A nanobody against a small peptidoglycan-associated lipoprotein

A binder at this site had to meet two kinds of surface at once. One was a strand, with backbone groups available for hydrogen bonding. The other was a helix, where small side chains lay among polar and charged ones that are costly to take out of water without a partner. The target was the small peptidoglycan-associated lipoprotein from Bacillaceae, and the binder was a nanobody (VHH). All structures and outcomes here are a model's predictions, untested by experiment.

Target sequence: MKGLPLLFIASLLFITSSCNHVDSKKDLNIDQNIKQLIFFTDDQAYEQEVSYYDAIIELKKDFPIDIKNMKIITAKNARKYYDQFDIDRCPAILLVYNDQILVKVKGEATKEQIVAPINSALEKK

Starting nanobody: EVQLLESGGGEVQPGGSLRLSCAASGFTFSDDDMSWYRQAPGKQREWVSVITTSGKTFYAESVKGRFTISRDNAKNTLYLQMSSLRAEDTAVYYCAKSSGWVTGNEPEYWGQGTLVTVKP

Here is the predicted structure of the unmutated complex.
Amino acid sequence: MKGLPLLFIASLLFITSSCNHVDSKKDLNIDQNIKQLIFFTDDQAYEQEVSYYDAIIELKKDFPIDIKNMKIITAKNARKYYDQFDIDRCPAILLVYNDQILVKVKGEATKEQIVAPINSALEKK
Amino acid sequence: EVQLLESGGGEVQPGGSLRLSCAASGFTFSDDDMSWYRQAPGKQREWVSVITTSGKTFYAESVKGRFTISRDNAKNTLYLQMSSLRAEDTAVYYCAKSSGWVTGNEPEYWGQGTLVTVKP
């Protein structure tokens, strides 16, 4: 029992670590020619994220397409992207373009602290 | 080298007004969103306001309607007009920016601060 699970686990760890770490942005299918919103959320911690949901609602008024195209990553899947995006927990919201992070808001923030930088970056070309 | 220098702080009575200024150098001022933060005695530094490169303004709920942020790109200067001041507005006020394209709730550069005291 222990020999078979250990061999299987070792093989999966080698394959998973190499592929996922290198190609994480490809796994998200990010078009490098557009500004992409990404929201890292933990639906087990709603009270810490109310301001993020309120900000998304407000941003949808002026940027409905950008919000419609936003990628949402739940806590179950978020940890494999933490190093790539230099975040350490949910909640976080990012705007990325051409492999660059244009906006990063993480942790405790007011609605205005979330809306302002995203609004500014989306208005720029 | 990025430098941010606040001025205009002082002592004022409740209901009074002050205008803070922040002289900026070492970067292209018109390309960056600019922010004010404040830190009251014994409290953490808190966000107050931001003005974007397009001139849009955003405020913390506690200062909406009383404070006005503005900028003069020709003078590389950020302003905060404070009105209807209250005792809870007593704090050191800081000018701040993030680097380049990266913006958010973690500014990289800060001024030295200017003290605003609202006395009863």

Numbering is sequential along each chain and follows no antibody scheme. Each variant was made from the running best, initially the starting nanobody, and compared with it.

E106D shortened a CDR3 glutamate that only grazed the target's K106. By the model, this variant was less likely to bind. It had no reliable pose, and so faint an original contact did not explain the setback.

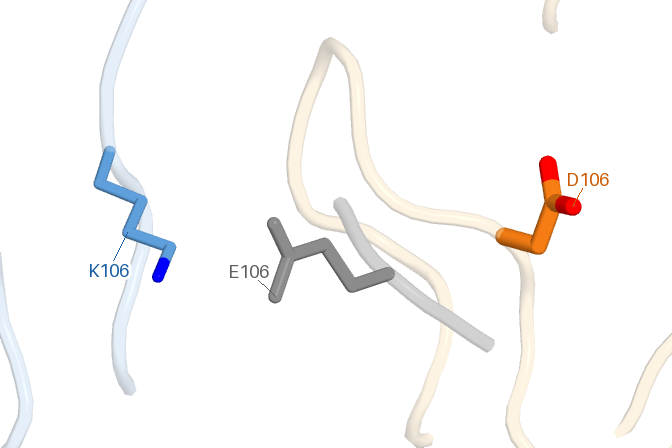
E106D overlaid on the earlier pose near target K106, with the old side chain gray, the new one orange and target residues blue. Each close-up shows one of several predicted models, with close polar atoms joined by dashes; the discussion ignores those that don't recur across predictions.

D33G removed the CDR1 side chain that hydrogen-bonded to S120 on the target helix. The model judged binding less likely and could not place the nanobody with confidence. Glycine cannot make a side-chain hydrogen bond, which probably accounted for the loss.

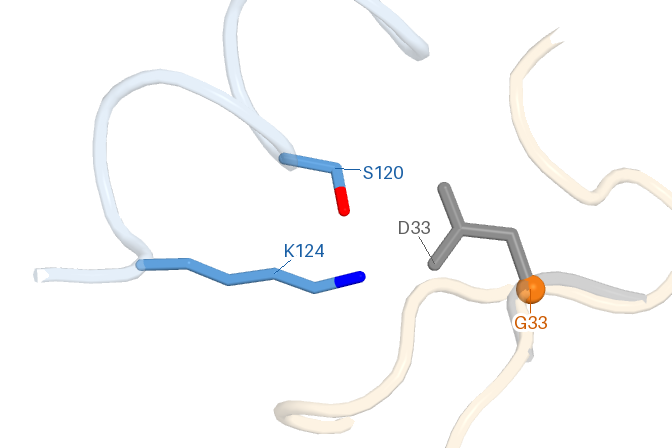
D33G overlaid on the earlier pose, with target S120 and K124.

T103V replaced a hydroxyl with a methyl in CDR3, at a residue whose backbone hydrogen-bonded to that of the target's L102. The predicted chance of binding was about the same, and the edit was not kept. Valine only brushed the target's K104, and the binder's W101 no longer rested against target L102. The contacts did not explain why these losses were tolerated.

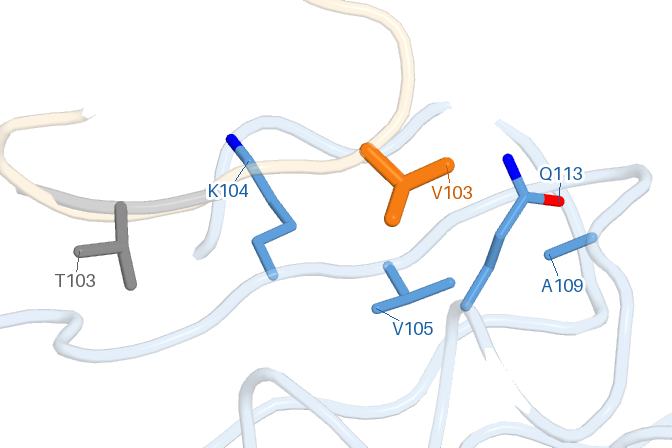
T103V with the old binder overlaid on the new pose, beside target K104, V105, A109 and Q113.

N105W enlarged a CDR3 residue that lay against the target's V105 and hydrogen-bonded to the backbone of its K106. This variant came out less likely to bind in the model, with no dependable pose. A bulky indole may have been a poor substitute for a small amide so close to the target backbone.

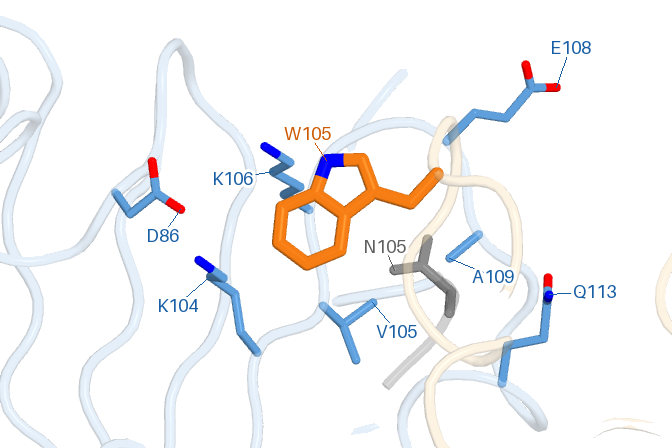
N105W overlaid on the earlier pose, with target residues including K104, V105 and K106.

T103L/N105Q changed both the CDR3 threonine paired with target L102 and the asparagine contacting target V105 and K106. Binding became less likely, by the model, and no trustworthy pose emerged. Glutamine's extra length may have misplaced the amide, but leucine could equally have been responsible.

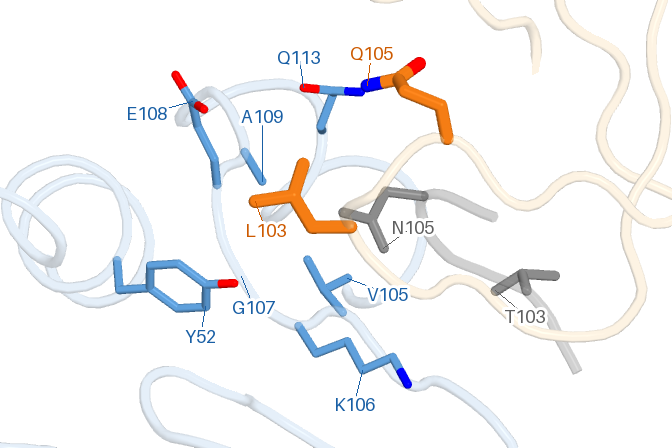
T103L/N105Q overlaid on the earlier pose, with target residues including V105, K106 and Q113.

W101G/V102I altered neighbours in CDR3, where the tryptophan leaned on the target's L102 and the valine scarcely reached it. The model found this variant more likely to bind, and it became the running best. The binder's I102 now nestled against target I101, while its G101 skimmed target I101 and L102. Further along the loop, T103 paired with the backbone of target K104 as well as L102, and E106 formed a salt bridge to target K106. Shedding bulk, gaining flexibility or lengthening the aliphatic side chain may have helped the loop settle along the strand, but neither edit was tried alone.

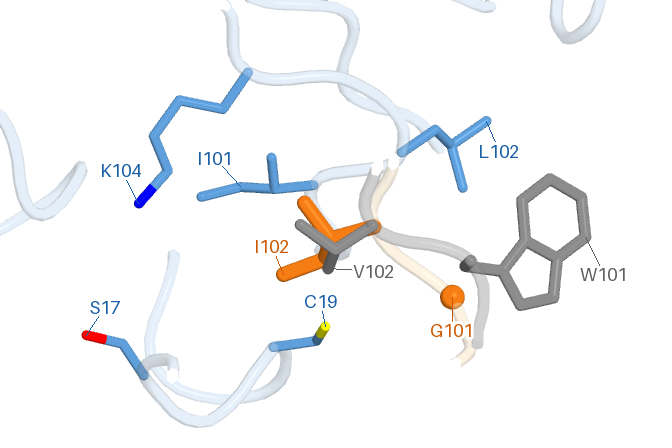
W101G/V102I with the old binder overlaid on the new pose, beside target residues including I101, L102 and K104.

F58E/T103N replaced a CDR2 ring that covered V115, A116 and N119 on the target helix, along with the threonine paired with target L102 and K104. The result was far less likely to bind, according to the model, and had no reliable pose. Putting a carboxylate on a largely nonpolar patch was a plausible cause, though the asparagine may have contributed.

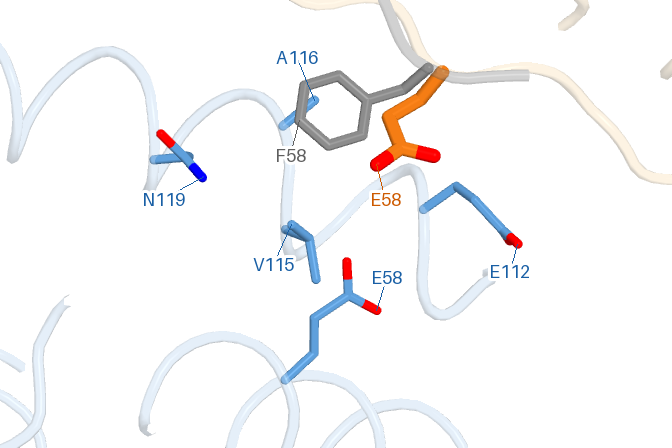
The binder's F58E edit, with the target's own E58, E112, V115, A116 and N119.

I102M/E106W exchanged the CDR3 isoleucine resting on target I101 and the glutamate salt-bridged to target K106. The model rated the pair less likely to bind. Methionine still met target I101, whereas tryptophan found no steady partner. Either methionine's greater flexibility or tryptophan's bulk and lack of charge could have carried the cost.

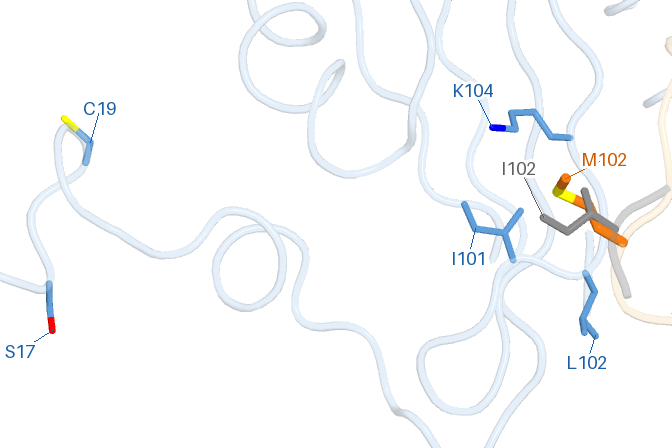
I102M, with target residues including I101, L102 and K104.

E106D was then made in the altered CDR3, where the glutamate lay against target K106 and formed a salt bridge with it. This variant was about as likely to bind as the running best, by the model, and was set aside. Aspartate held no steady target contact, which suggested that the salt bridge was worth little here. The same edit had hurt the starting nanobody, so its effect apparently depended on the surrounding loop.

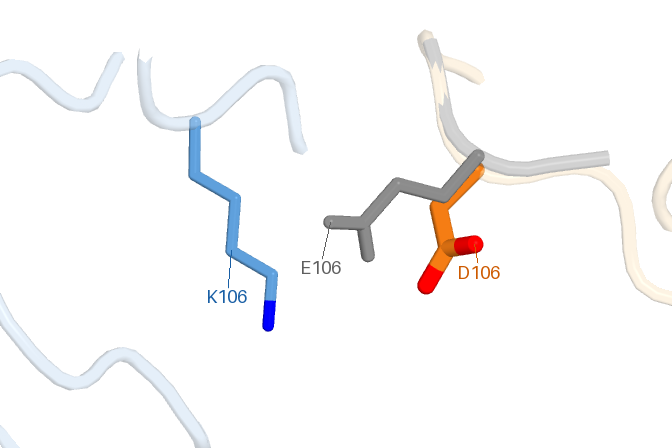
E106D, with target K106.

F58Y added a hydroxyl to the CDR2 ring lying over target V115, A116 and N119. Binding was predicted to be more likely, and the edit was carried forward. Tyrosine stayed against target V115 and A116, lost the contact with N119 and showed no new hydrogen bond. A ring with a polar tip may have suited a nonpolar patch with a polar rim, although the contacts alone did not explain the gain.

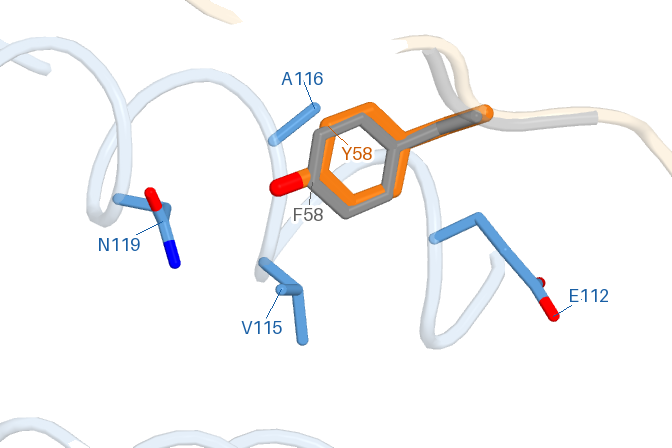
F58Y, with target E112, V115, A116 and N119.

Y58V/T103N swapped out that tyrosine on target V115 and A116, together with the threonine bonded to the backbone of target L102 and K104. The model made this variant much less likely to bind and gave it no convincing placement. Valine may have been too short to cover the helix patch. However, T103N was shared with F58E/T103N and never tried alone, so it could have contributed to both large losses.

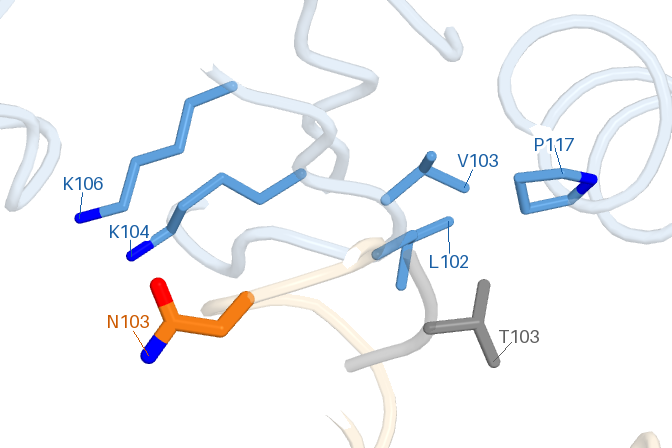
T103N overlaid on the earlier pose, with target L102, V103, K104, K106 and P117.

T103R put a long, positively charged side chain where threonine had engaged target L102 and K104 through its backbone. By the model, the variant was more likely to bind, and it became the running best. Arginine preserved the strand pairing and also reached the target helix, lying along P117, S120 and A121 and hydrogen-bonding to S120. Bridging strand and helix probably outweighed any repulsion from the target's nearby K124.

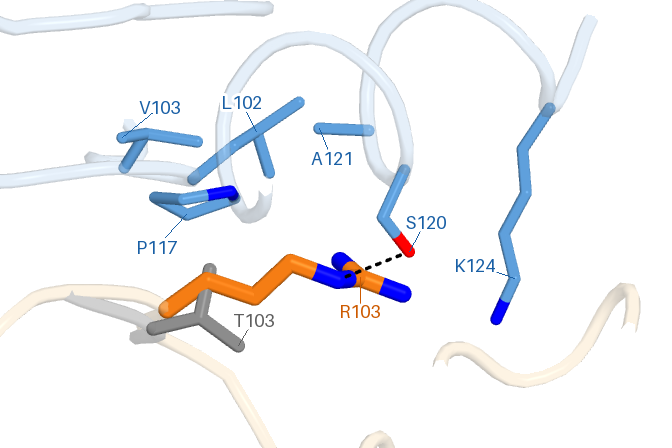
T103R, with target L102, V103, P117, S120, A121 and K124.

G101R/R103V changed the glycine that skimmed target I101 and L102 and the arginine that spanned strand and helix. The modelled likelihood of binding fell sharply. The binder's R101 found no lasting contact, and its V103 touched only target P117, without the backbone pairing. Losing the bridge was a likely cause, though renewed bulk at binder position 101 may also have disturbed the loop.

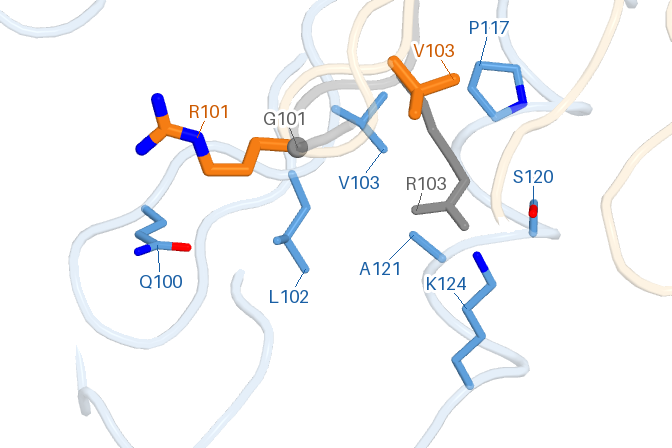
G101R/R103V, with target residues including L102, P117, S120 and A121.

Y58M substituted a flexible chain for the CDR2 ring on target V115 and A116. This single edit left the nanobody far less likely to bind, in the model's estimate. Methionine touched target E112, V115 and A116, but the binder's K56 lost its packing and salt bridge with target E123, and its R103 lost contact with target A121. The rigid ring may therefore have helped seat the nanobody along the whole helix.

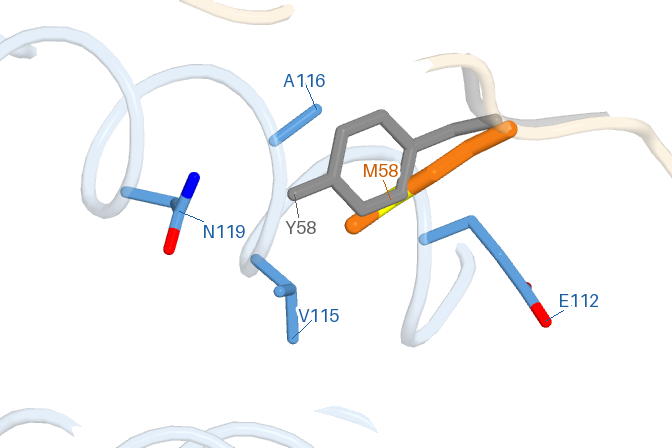
Y58M, with target E112, V115, A116 and N119.

D33S traded the CDR1 carboxylate that hydrogen-bonded to target S120 for a hydroxyl. The model considered binding much less likely, and no reliable pose was found. Serine can form hydrogen bonds, so this result and D33G together suggested that aspartate's reach or charge mattered.

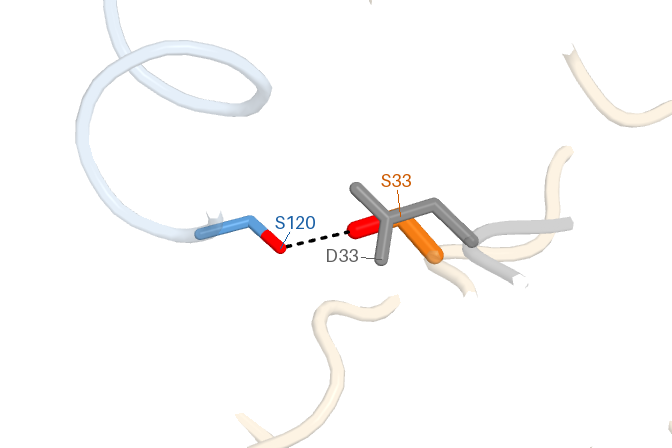
D33S, with target S120.

K56R changed a CDR2 lysine that hydrogen-bonded to target N119 and lay against target E123 in a salt bridge. The predicted likelihood of binding was essentially unchanged, and the running best kept its lysine. Arginine retained the contacts with target E123 and rested against N119 without the hydrogen bond, so a long, positive side chain of either kind seemed to serve.

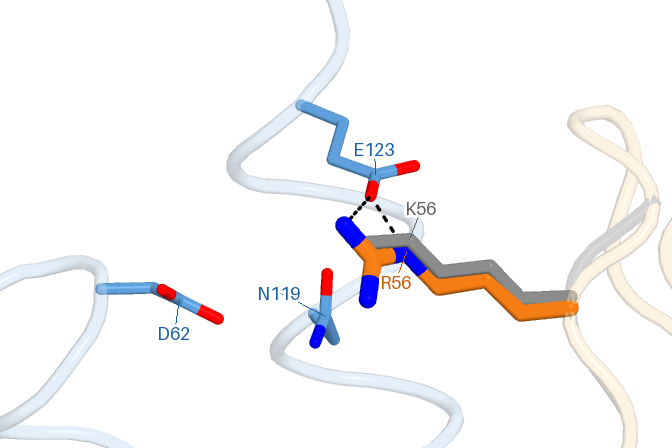
K56R, with target D62, N119 and E123.

The best design overall carried F58Y/W101G/V102I/T103R. By the model, it was far more likely to bind than the starting nanobody, and its interface was predicted with confidence.

Final nanobody: EVQLLESGGGEVQPGGSLRLSCAASGFTFSDDDMSWYRQAPGKQREWVSVITTSGKTYYAESVKGRFTISRDNAKNTLYLQMSSLRAEDTAVYYCAKSSGGIRGNEPEYWGQGTLVTVKP

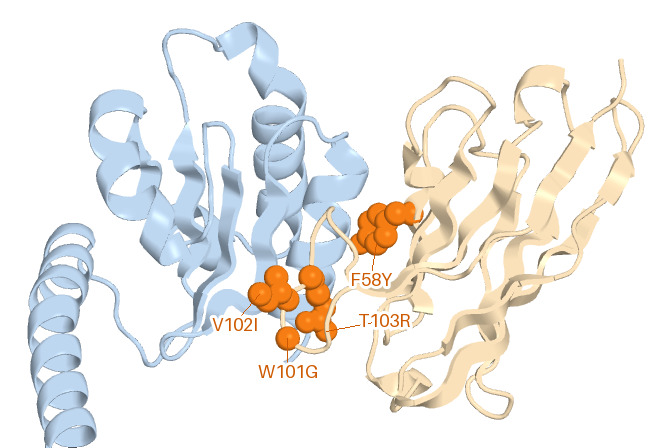
The whole final complex, with the target pale blue, the binder pale orange and the side chains that differ from the start shown as orange spheres.

Against this target, the predictions favored a binder that held the strand and the helix together. Along the strand, they favored a CDR3 combining G101 with a branched, nonpolar I102 against target I101, and keeping the small amide of N105 by the backbone of target K106. Binder position 103 did best as arginine, with its backbone paired to target L102 and K104 and its side chain across target P117, S120 and A121. The binder's E106 could be shortened in the altered loop, so its salt bridge appeared secondary.

On the helix, the predictions favored aspartate at binder position 33 facing target S120, an aromatic ring at 58 (preferably tyrosine) over target V115 and A116, and lysine or arginine at 56 beside target E123. They argued against glycine or serine at 33, methionine at 58 and tryptophan at 105. Glutamate or valine at 58, asparagine at 103 and arginine at 101 also looked best avoided, though that evidence came only from paired edits.